# Tuning a nanobody against a VOC domain-containing protein

Target, a VOC domain-containing protein (possibly just one domain of it): MIKFAYTILYVQNVTKTVDFYEKAFGFTRKFIAPGNDYAELLVGETTLSFAAVALAKTNLKNGFIESNLEDKPFGIEIGFTTDNVIETIATAEKAGALIVENPKTKPWGQTVAYLRDPDGFLIEICTPMN

Starting nanobody (VHH): EVQLVESGGGLVQPGGSLRLSCAASGRTSSIQVWAWFRQAPGQEREFVAGILLHVYIFLYADSVRGRFTNSRDNSKNTLYLQMNSLRAEDTAVYYCAALLELVVVDLNSPSEYDYWGQGTLVTVSS

A model of the two together, with the target as the first chain:
């Protein structure tokens, strides 16, 4: 049986990234590993994880493209729902996020905004679907 | 229950090498973190190296990074610590430890760990 267990973002500074997600969204850390190369956050029913680029490279002999704000975001997004999109993006911007699309109400009634975290990963902030 | 038994300690000269072993038995499939700590005389136990078993990531304290290497043999339920370029400050009793639950924990803290071995003495002296 296959289960979706966690998503791992490869980042330059794990401690700094965890600090951002705690300040921006109020998530609680599960742990930051000794040596500060890996961490996990409690995010609802799933795990959001971060690995240092240097650690991730030890596992991938052909490497990968590192995320950064100078380039376009990768063609993935991490979505979080909230009842107050405007307040959430304001808090995230103060914590260091870049707003790339301001909140808009979609034809189906959902309010949606898009951010990039300080490592350049794309985040969607939206109201829940009924 | 989990039982941990360390071996491989001894006397070695500065610059030398030793390999420590930690054999695990019992309900070992429940282990989430399998780690080495050390305690020098008059000091607190400190984290040295370990493995996060659910993601298979090896961890190292900054003081040993590049000199110590973890590995494990699943068929023998054994965690190894290869210690190279040993220094006098590496002299300590080395303990194997296991943690079963990774939720809101400080992995550097000995109090978080559920099972401990008896320790094996490593002495680095000329």
């Amino acid at each position: 049986m296959i289960k979706f267990a966690y998503t791992i973002l490869y980042v330059q500074n794990v401690t700094k990234t965890v600090d951002f997600y705690e300040k921006a969204f109020g998530f609680t850390r599960k742990f930051i590993a000794p040596g500060n190369d890996y961490a996990e956050l409690l995010v609802g029913e799933t795990t959001l994880s971060f690995a240092a680029v240097a650690l991730a490279k030890t596992n991938l002999k052909n490497g990968f493209i590192e995320s950064n704000l100078e380039d376009k975001p990768f063609g993935i997004e991490i979505g979080f729902t909230t009842d107050n999109v405007i307040e959430t993006i304001a808090t995230a911007e103060k914590a260091g996020a870049l707003i790339v699309e301001n909140p808009k109400t979609k034809p189906w009634g959902q309010t949606v905004a898009y951010l990039r975290d300080p490592d350049g990963f794309l985040i969607e902030i939206c109201t829940p679907m009924n | 229950e989990v039982q941990l038994v360390e071996s491989g300690g001894g006397l070695v000269q500065p610059g030398g090498s030793l390999r420590l072993s930690c054999a695990a038995s019992g309900r070992t499939s429940s282990i989430q973190v399998w780690a080495w700590f050390r305690q020098a005389p008059g000091q607190e136990r400190e984290f040295v190296a370990g493995i996060l078993l659910h993601v298979y990531i090896f961890l190292y304290a900054d003081s040993v990074r590049g000199r110590f290497t973890n590995s494990r043999d699943n068929s023998k339920n054994t965690l190894y610590l290869q210690m190279n370029s040993l220094r006098a400050e590496d002299t300590a009793v080395y303990y194997c430890a296991a943690l079963l639950e990774l939720v809101v924990v400080d992995l550097n803290s000995p109090s978080e760990y559920d099972y401990w071995g008896q320790g094996t003495l490593v002495t680095v002296s000329s």

The site centers on a target strand running through Lys30, Phe31 and Ile32 into a loop around Pro34. Nearby are the target's Tyr6, Tyr38 and Glu40, and a helix carrying Leu55 and Asn59. The nanobody's CDR3 lies along the strand, while CDR2 reaches across Tyr38 toward the helix.

All structures and effects on binding here come from computational prediction, not experiment. Numbering is sequential along each chain, not an antibody scheme. Every substitution is in the nanobody, and each mutant is built on and compared with the baseline, meaning the best design so far. A mutant's substitutions carry forward only if it becomes the baseline.

## CDR2 and CDR3 around target Phe31

L52F/L107Q changes Leu52, which rests on target Phe31 and Tyr38, and Leu107, which rests on target Phe31 and Pro34. In terms of predicted binding, it is a step backward from the baseline. The model finds no reliable placement for the nanobody, so there are no contacts to read. A bulky ring at 52 or a polar amide on this nonpolar patch could be responsible.

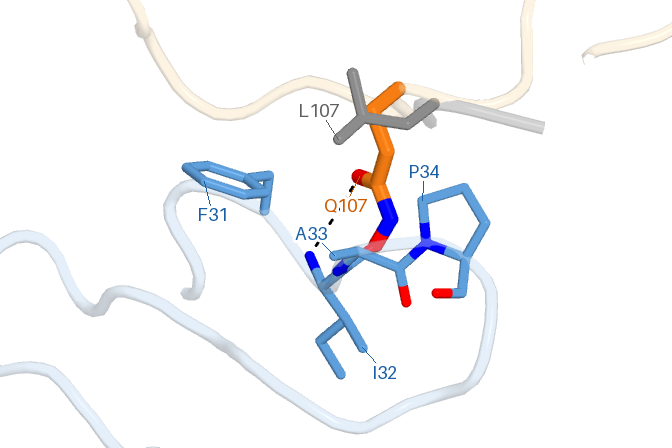
L107Q beside target Phe31, Ile32, Ala33 and Pro34, with the old side chain gray, the new one orange and target residues blue. Each close-up shows one of several predicted models, with close polar atoms joined by dashes; the description keeps to bonds found in a majority of the models.

V55I/L107K alters Leu107 again, along with Val55, which sits against target Tyr6 and Tyr38. Swapped into the baseline, the pair is predicted to impair binding. The docking is again too uncertain to interpret, though burying a charged lysine against Phe31 and Pro34 would plausibly be costly.

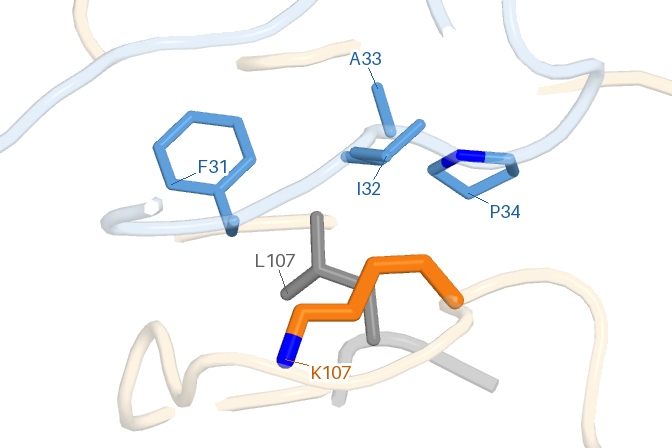
L107K near target Phe31, Ile32, Ala33 and Pro34.

W34Q/V104T replaces Trp34, which has no consistent target contact, and Val104, whose backbone hydrogen-bonds to that of target Lys30. With these substitutions, binding is likely to be comparable. Gln34 stays out of the interface, and Thr104 only grazes target Thr28, Arg29 and Lys30. Neither side chain seems to contribute much.

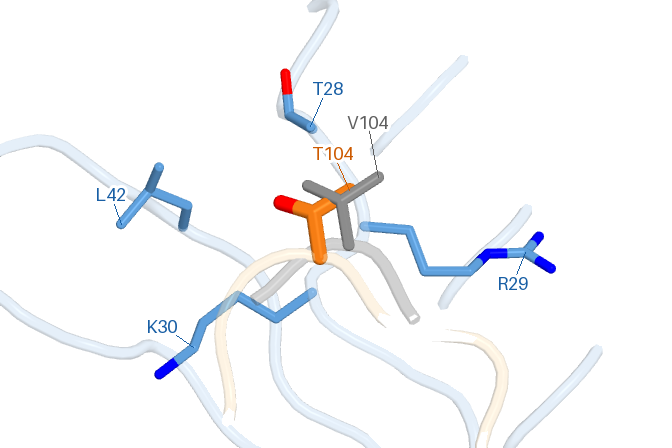
V104T beside target Thr28, Arg29, Lys30 and Leu42.

L52R/L102P changes two leucines that lean on target Phe31, with Leu52 also touching Tyr38. For predicted binding, this is neither a gain nor a loss. Pro102 keeps the Phe31 contact, while Arg52 hydrogen-bonds to target Tyr6 and forms a salt bridge with Glu40. However, it also approaches the like-charged target Lys30, and the nanobody's His54 loses its hydrogen bond to Glu40, so the effects may cancel.

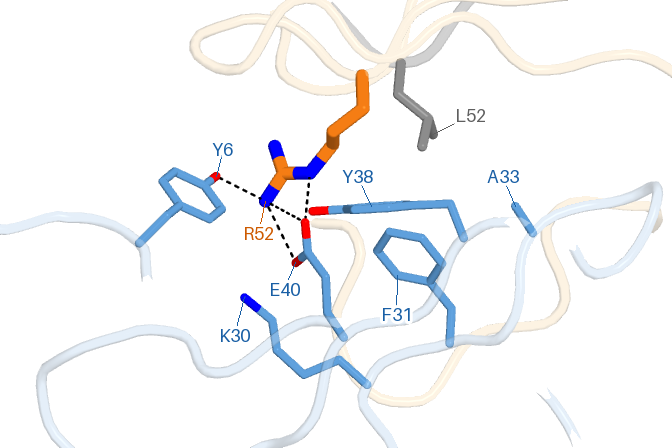
L52R among target Tyr6, Lys30, Phe31, Tyr38 and Glu40.

L107A/Y113W shrinks Leu107, on target Phe31 and Pro34, and enlarges Tyr113, which has no steady contact. Put into the baseline, it greatly boosts predicted binding and becomes the new baseline. Ala107 keeps both contacts and adds a backbone hydrogen bond to target Ile32, while Trp113 brushes Pro34. A small side chain probably lets CDR3 settle closer to the strand, although the tryptophan may share the credit. The salt bridge from the nanobody's Arg65 to target Asp37 disappears, so it looks dispensable.

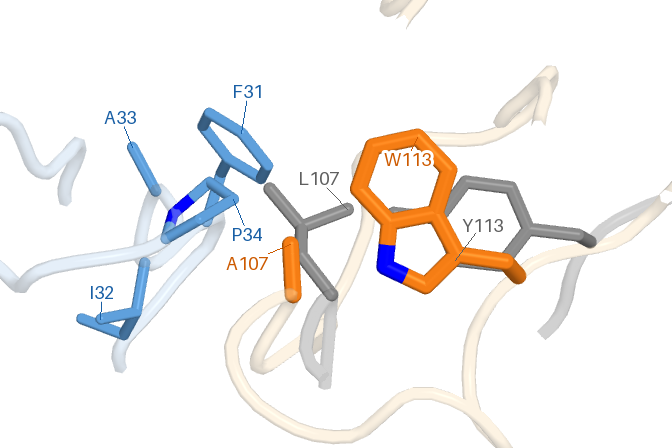
L107A and Y113W with target Phe31, Ile32, Ala33 and Pro34.

V55M/W113V lengthens Val55, against target Tyr6 and Tyr38, and removes the tryptophan that skims target Pro34. If these changes are made, binding is likely to be much poorer. Met55 touches the same tyrosines, but Val113 has no steady contact, and the nanobody's Val33 slips from target Phe31 to Pro34. Either a poorly fitting methionine or the missing ring could be shifting the interface.

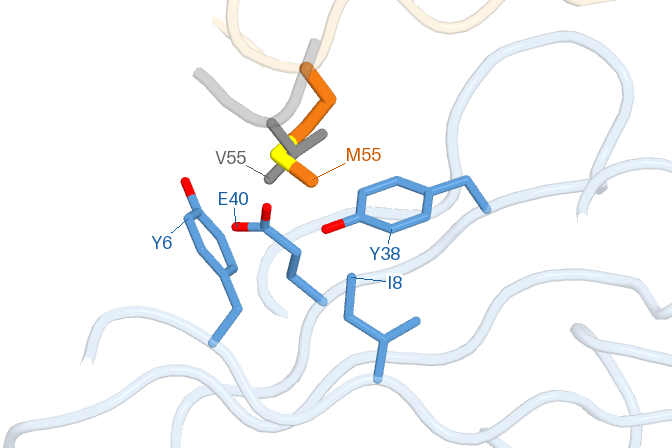
V55M near target Tyr6, Ile8, Tyr38 and Glu40.

V33L/V103W enlarges Val33 in CDR1, which now contacts target Phe31, and Val103, which grazes target Lys30. The prediction puts this mutant a step behind the baseline. Leu33 reaches target Pro34 as well, and Trp103 lies on target Lys30 and Leu42, but CDR2 gives up contacts with target Phe31, Ala33 and Tyr38. Added bulk may be nudging that loop away.

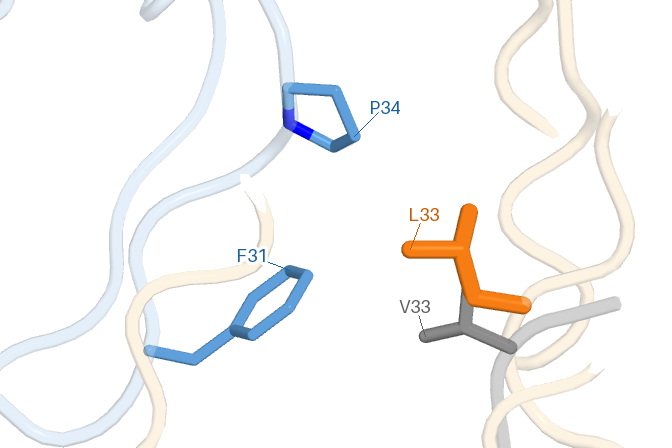
V33L against target Phe31 and Pro34.

## The aromatic patch and the neighboring helix

L52I/L102I swaps two leucines for their isomer: Leu52 touches target Phe31, Ala33 and Tyr38, and Leu102 touches Phe31. Introduced into the baseline, the pair leaves predicted binding about the same. Both isoleucines stay on Phe31, and Ile52 keeps Tyr38 but loses Ala33. Preserving size and hydrophobicity appears sufficient here.

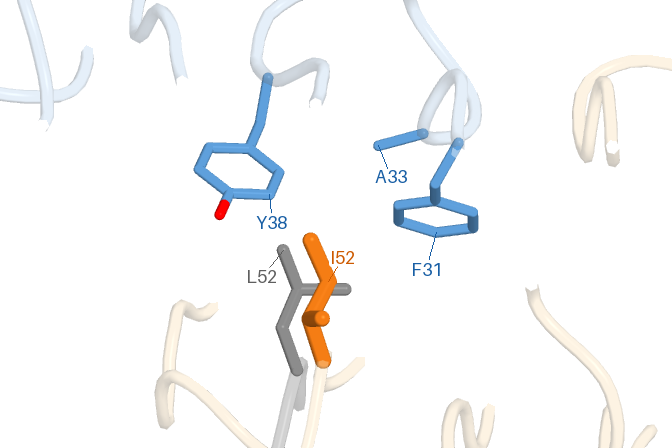
L52I beside target Phe31, Ala33 and Tyr38.

L52F/F58I puts a ring in that same Leu52 site and replaces Phe58, which skims target Leu55. With this pair, binding is expected to be far poorer. Phe52 keeps the leucine's partners and adds target Pro34, while Ile58 only brushes the helix. The contacts don't explain the drop, though both mutants carrying Phe52 lose ground, which hints at crowding.

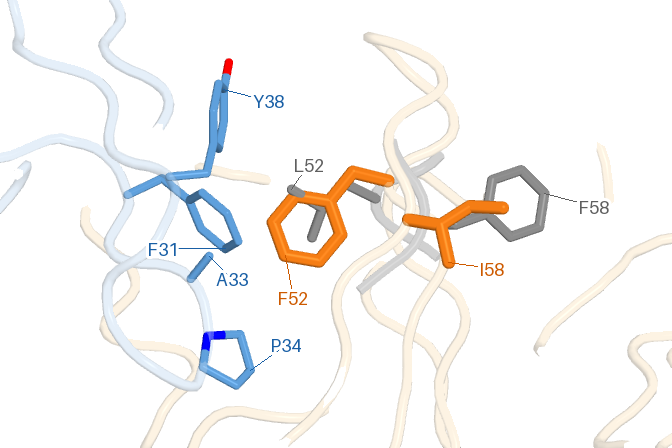
L52F among target Phe31, Ala33, Pro34 and Tyr38.

I57P/L99V changes Ile57, which lies against target Tyr38 and Leu55, and Leu99, at the edge of target Phe31. In terms of predicted binding, it is a large step backward. No dependable complex emerges. Proline restricts the backbone and removes its amide hydrogen, so it may distort CDR2, but Val99 cannot be ruled out.

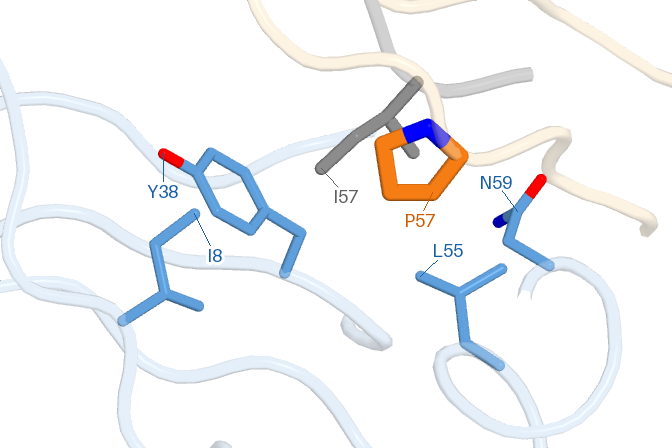
I57P near target Ile8, Tyr38, Leu55 and Asn59.

L52Q/L102Y brings polar groups to the two leucine positions on target Phe31, where Leu52 also meets Ala33 and Tyr38. Swapped in, it is predicted to impair binding severely. Both new residues hydrogen-bond to target Glu40, but the nanobody's His54 loses its own bond there, and Val104 loses its backbone bond to target Lys30. The new bonds seem to displace existing ones, with the tyrosine perhaps prying CDR3 off the strand.

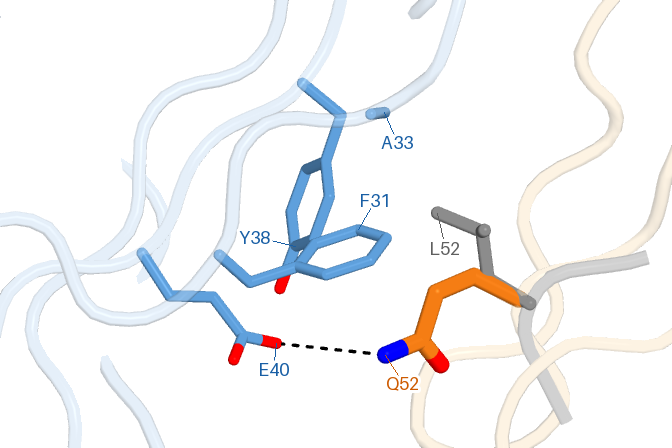
L52Q beside target Phe31, Ala33, Tyr38 and Glu40.

I57T/L59I alters Ile57, on target Tyr38 and Leu55, and Leu59, also on target Leu55. If both are made, binding is likely to be better, and this mutant becomes the baseline. Thr57 gives up Tyr38 but keeps Leu55 and hydrogen-bonds to target Asn59. Ile59 spans target Pro34 and Leu55, and the nanobody's Arg65 regains its salt bridge. A hydroxyl plausibly suits the helix's polar edge, though the isoleucine's packing may matter as much.

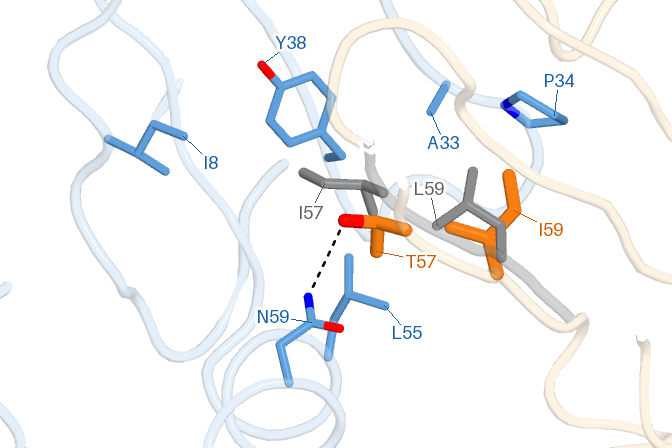
L59I and I57T with target Ile8, Ala33, Pro34, Tyr38, Leu55 and Asn59.

L52V/V105A trims Leu52, on target Phe31, Ala33 and Tyr38, and Val105, whose backbone pairs with target Lys30 and Ile32. For predicted binding, this is a major setback. Val52 reaches only Phe31, Ala105 merely grazes target Arg29, and the backbone bonds from both 104 and 105 vanish. Alanine favors extended strands less than valine does, so CDR3 may be loosening while the shorter residue at 52 leaves a gap.

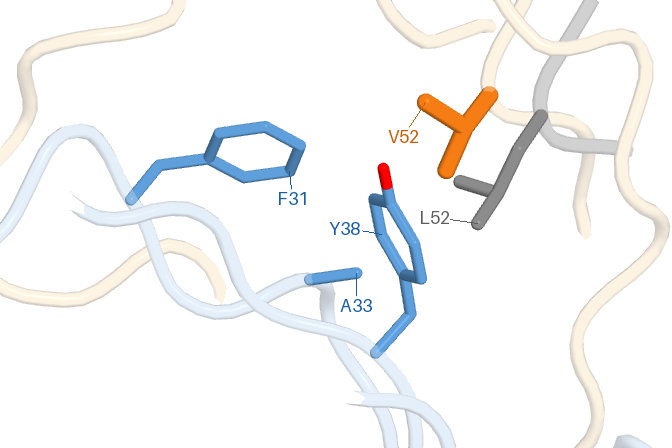
L52V near target Phe31, Ala33 and Tyr38.

## The helix and the CDR3 strand

T57Y/V103W enlarges Thr57, which touches target Leu55 and hydrogen-bonds to Asn59, and Val103, which skims target Lys30. Added to the baseline, it boosts predicted binding and takes over as the baseline. Tyr57 contacts target Tyr38, Ala51, Leu55, Ala56 and Asn59, and the backbone of the nanobody's Tyr56 now bonds to that asparagine. Trp103 rests on target Leu42. The tyrosine probably fills the space between strand and helix. Since V103W was also in the mutant that lost ground with V33L, its own contribution is uncertain.

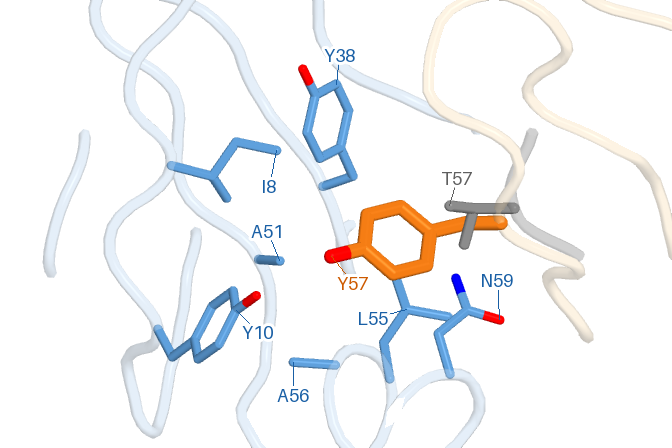
T57Y among target Ile8, Tyr10, Tyr38, Ala51, Leu55, Ala56 and Asn59.

V55A/D106M changes Val55, against target Tyr6 and Tyr38, and Asp106, against target Ile32. With these substitutions, binding is likely to be much weaker. Ala55 loses Tyr6, Met106 finds no steady partner, and the nanobody's Val105 loses its backbone bond to target Lys30 as Val104 picks one up with Ile32. That suggests a shifted strand pairing on top of thinner packing at 55.

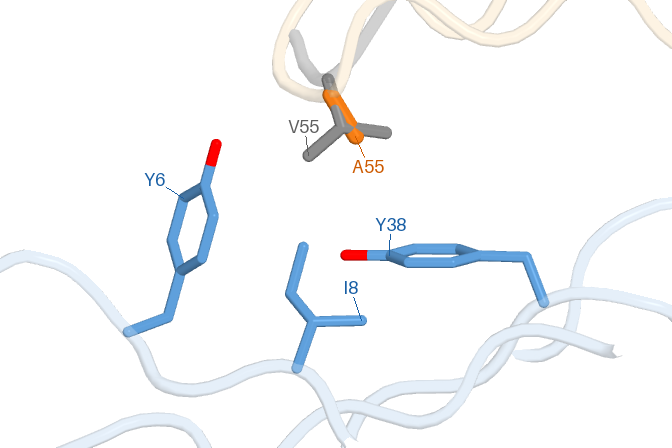
V55A beside target Tyr6, Ile8 and Tyr38.

Y57I/A107L restores two starting residues, replacing Tyr57, between target Tyr38 and the helix, and Ala107, which touches target Pro34 and bonds to the Ile32 backbone. In predicted binding, it falls far behind the baseline. Ile57 reaches only Tyr38 and Leu55 on the target, and Leu107 lies on Phe31 and Pro34 without the backbone bond. This fits a preference for a large residue at 57 and a small one at 107, without separating the two.

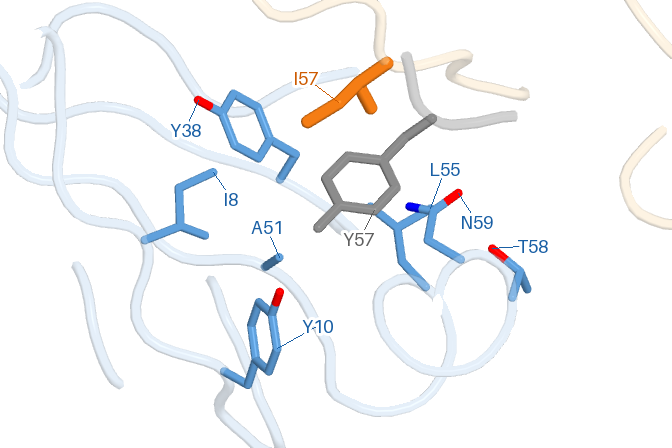
Y57I near target Ile8, Tyr10, Tyr38, Ala51, Leu55, Thr58 and Asn59.

Y57T/W103I removes the tyrosine from the target helix and the tryptophan from target Leu42. Swapped into the baseline, the pair is expected to impair binding. Thr57 recovers its hydrogen bond to target Asn59, but the nanobody's Tyr56 loses its own, and Ile103 contacts target Lys30 instead of Leu42. The smaller side chains probably bury less surface.

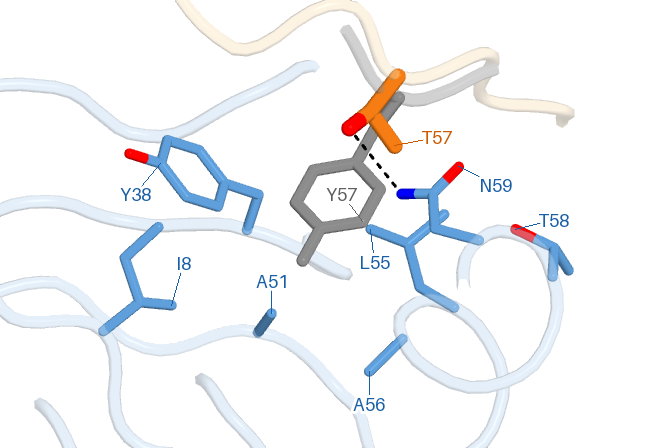
Y57T with target Ile8, Tyr38, Ala51, Leu55, Ala56, Thr58 and Asn59.

L99S/L102F replaces Leu99, which grazes target Phe31, and Leu102, which sits firmly on it. If this pair is introduced, binding is likely to be far poorer. Ser99 has no steady contact. Phe102 stays on Phe31, but the nanobody's Val33 and Leu52 both lose hold of that ring. An aromatic at 102 may crowd its neighbors, or Leu99 may be needed to support the loop.

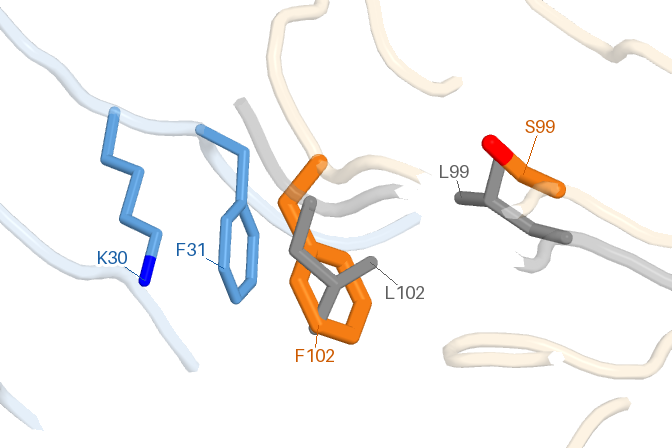
L102F and L99S near target Lys30 and Phe31.

## What this target wants from a binder

The best design overall is the baseline established by T57Y/V103W. Relative to the start it carries I57Y/L59I/V103W/L107A/Y113W, with far better predicted binding and a confidently modelled interface.

Final sequence: EVQLVESGGGLVQPGGSLRLSCAASGRTSSIQVWAWFRQAPGQEREFVAGILLHVYYFIYADSVRGRFTNSRDNSKNTLYLQMNSLRAEDTAVYYCAALLELWVVDANSPSEWDYWGQGTLVTVSS

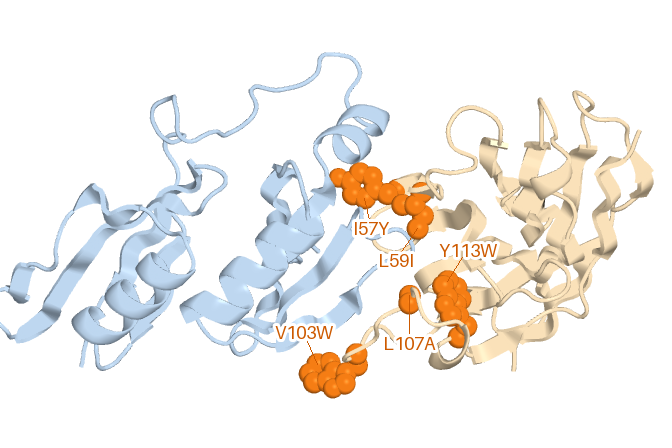
The whole final complex, with the target pale blue, the nanobody pale orange and the side chains that differ from the start as orange spheres.

Because the substitutions come in pairs, single-position preferences are inferences. The predictions favor a CDR3 that pairs its backbone with target Lys30 and Ile32 through positions 104, 105 and 107. That goes with valine at 105, aspartate at 106 and a small alanine at 107, rather than leucine, glutamine or lysine there. Trp103 and Trp113 flank this stretch, on target Leu42 and Pro34.

Around target Phe31, the predictions favor moderately sized aliphatic residues: Val33, and leucine or isoleucine at 52 and 102. Arg52 with Pro102 is tolerated but gains nothing. Val55 suits target Tyr6 and Tyr38, and His54 supplies the hydrogen bond to target Glu40. The room for a large ring is at the helix, where Tyr57 fits with Ile59 alongside.

The predictions argue against aromatics at 52 or 102, proline at 57, shrinking 52 or 99, and resizing 55. They also give no reward for new polar contacts with target Glu40 that displace existing bonds.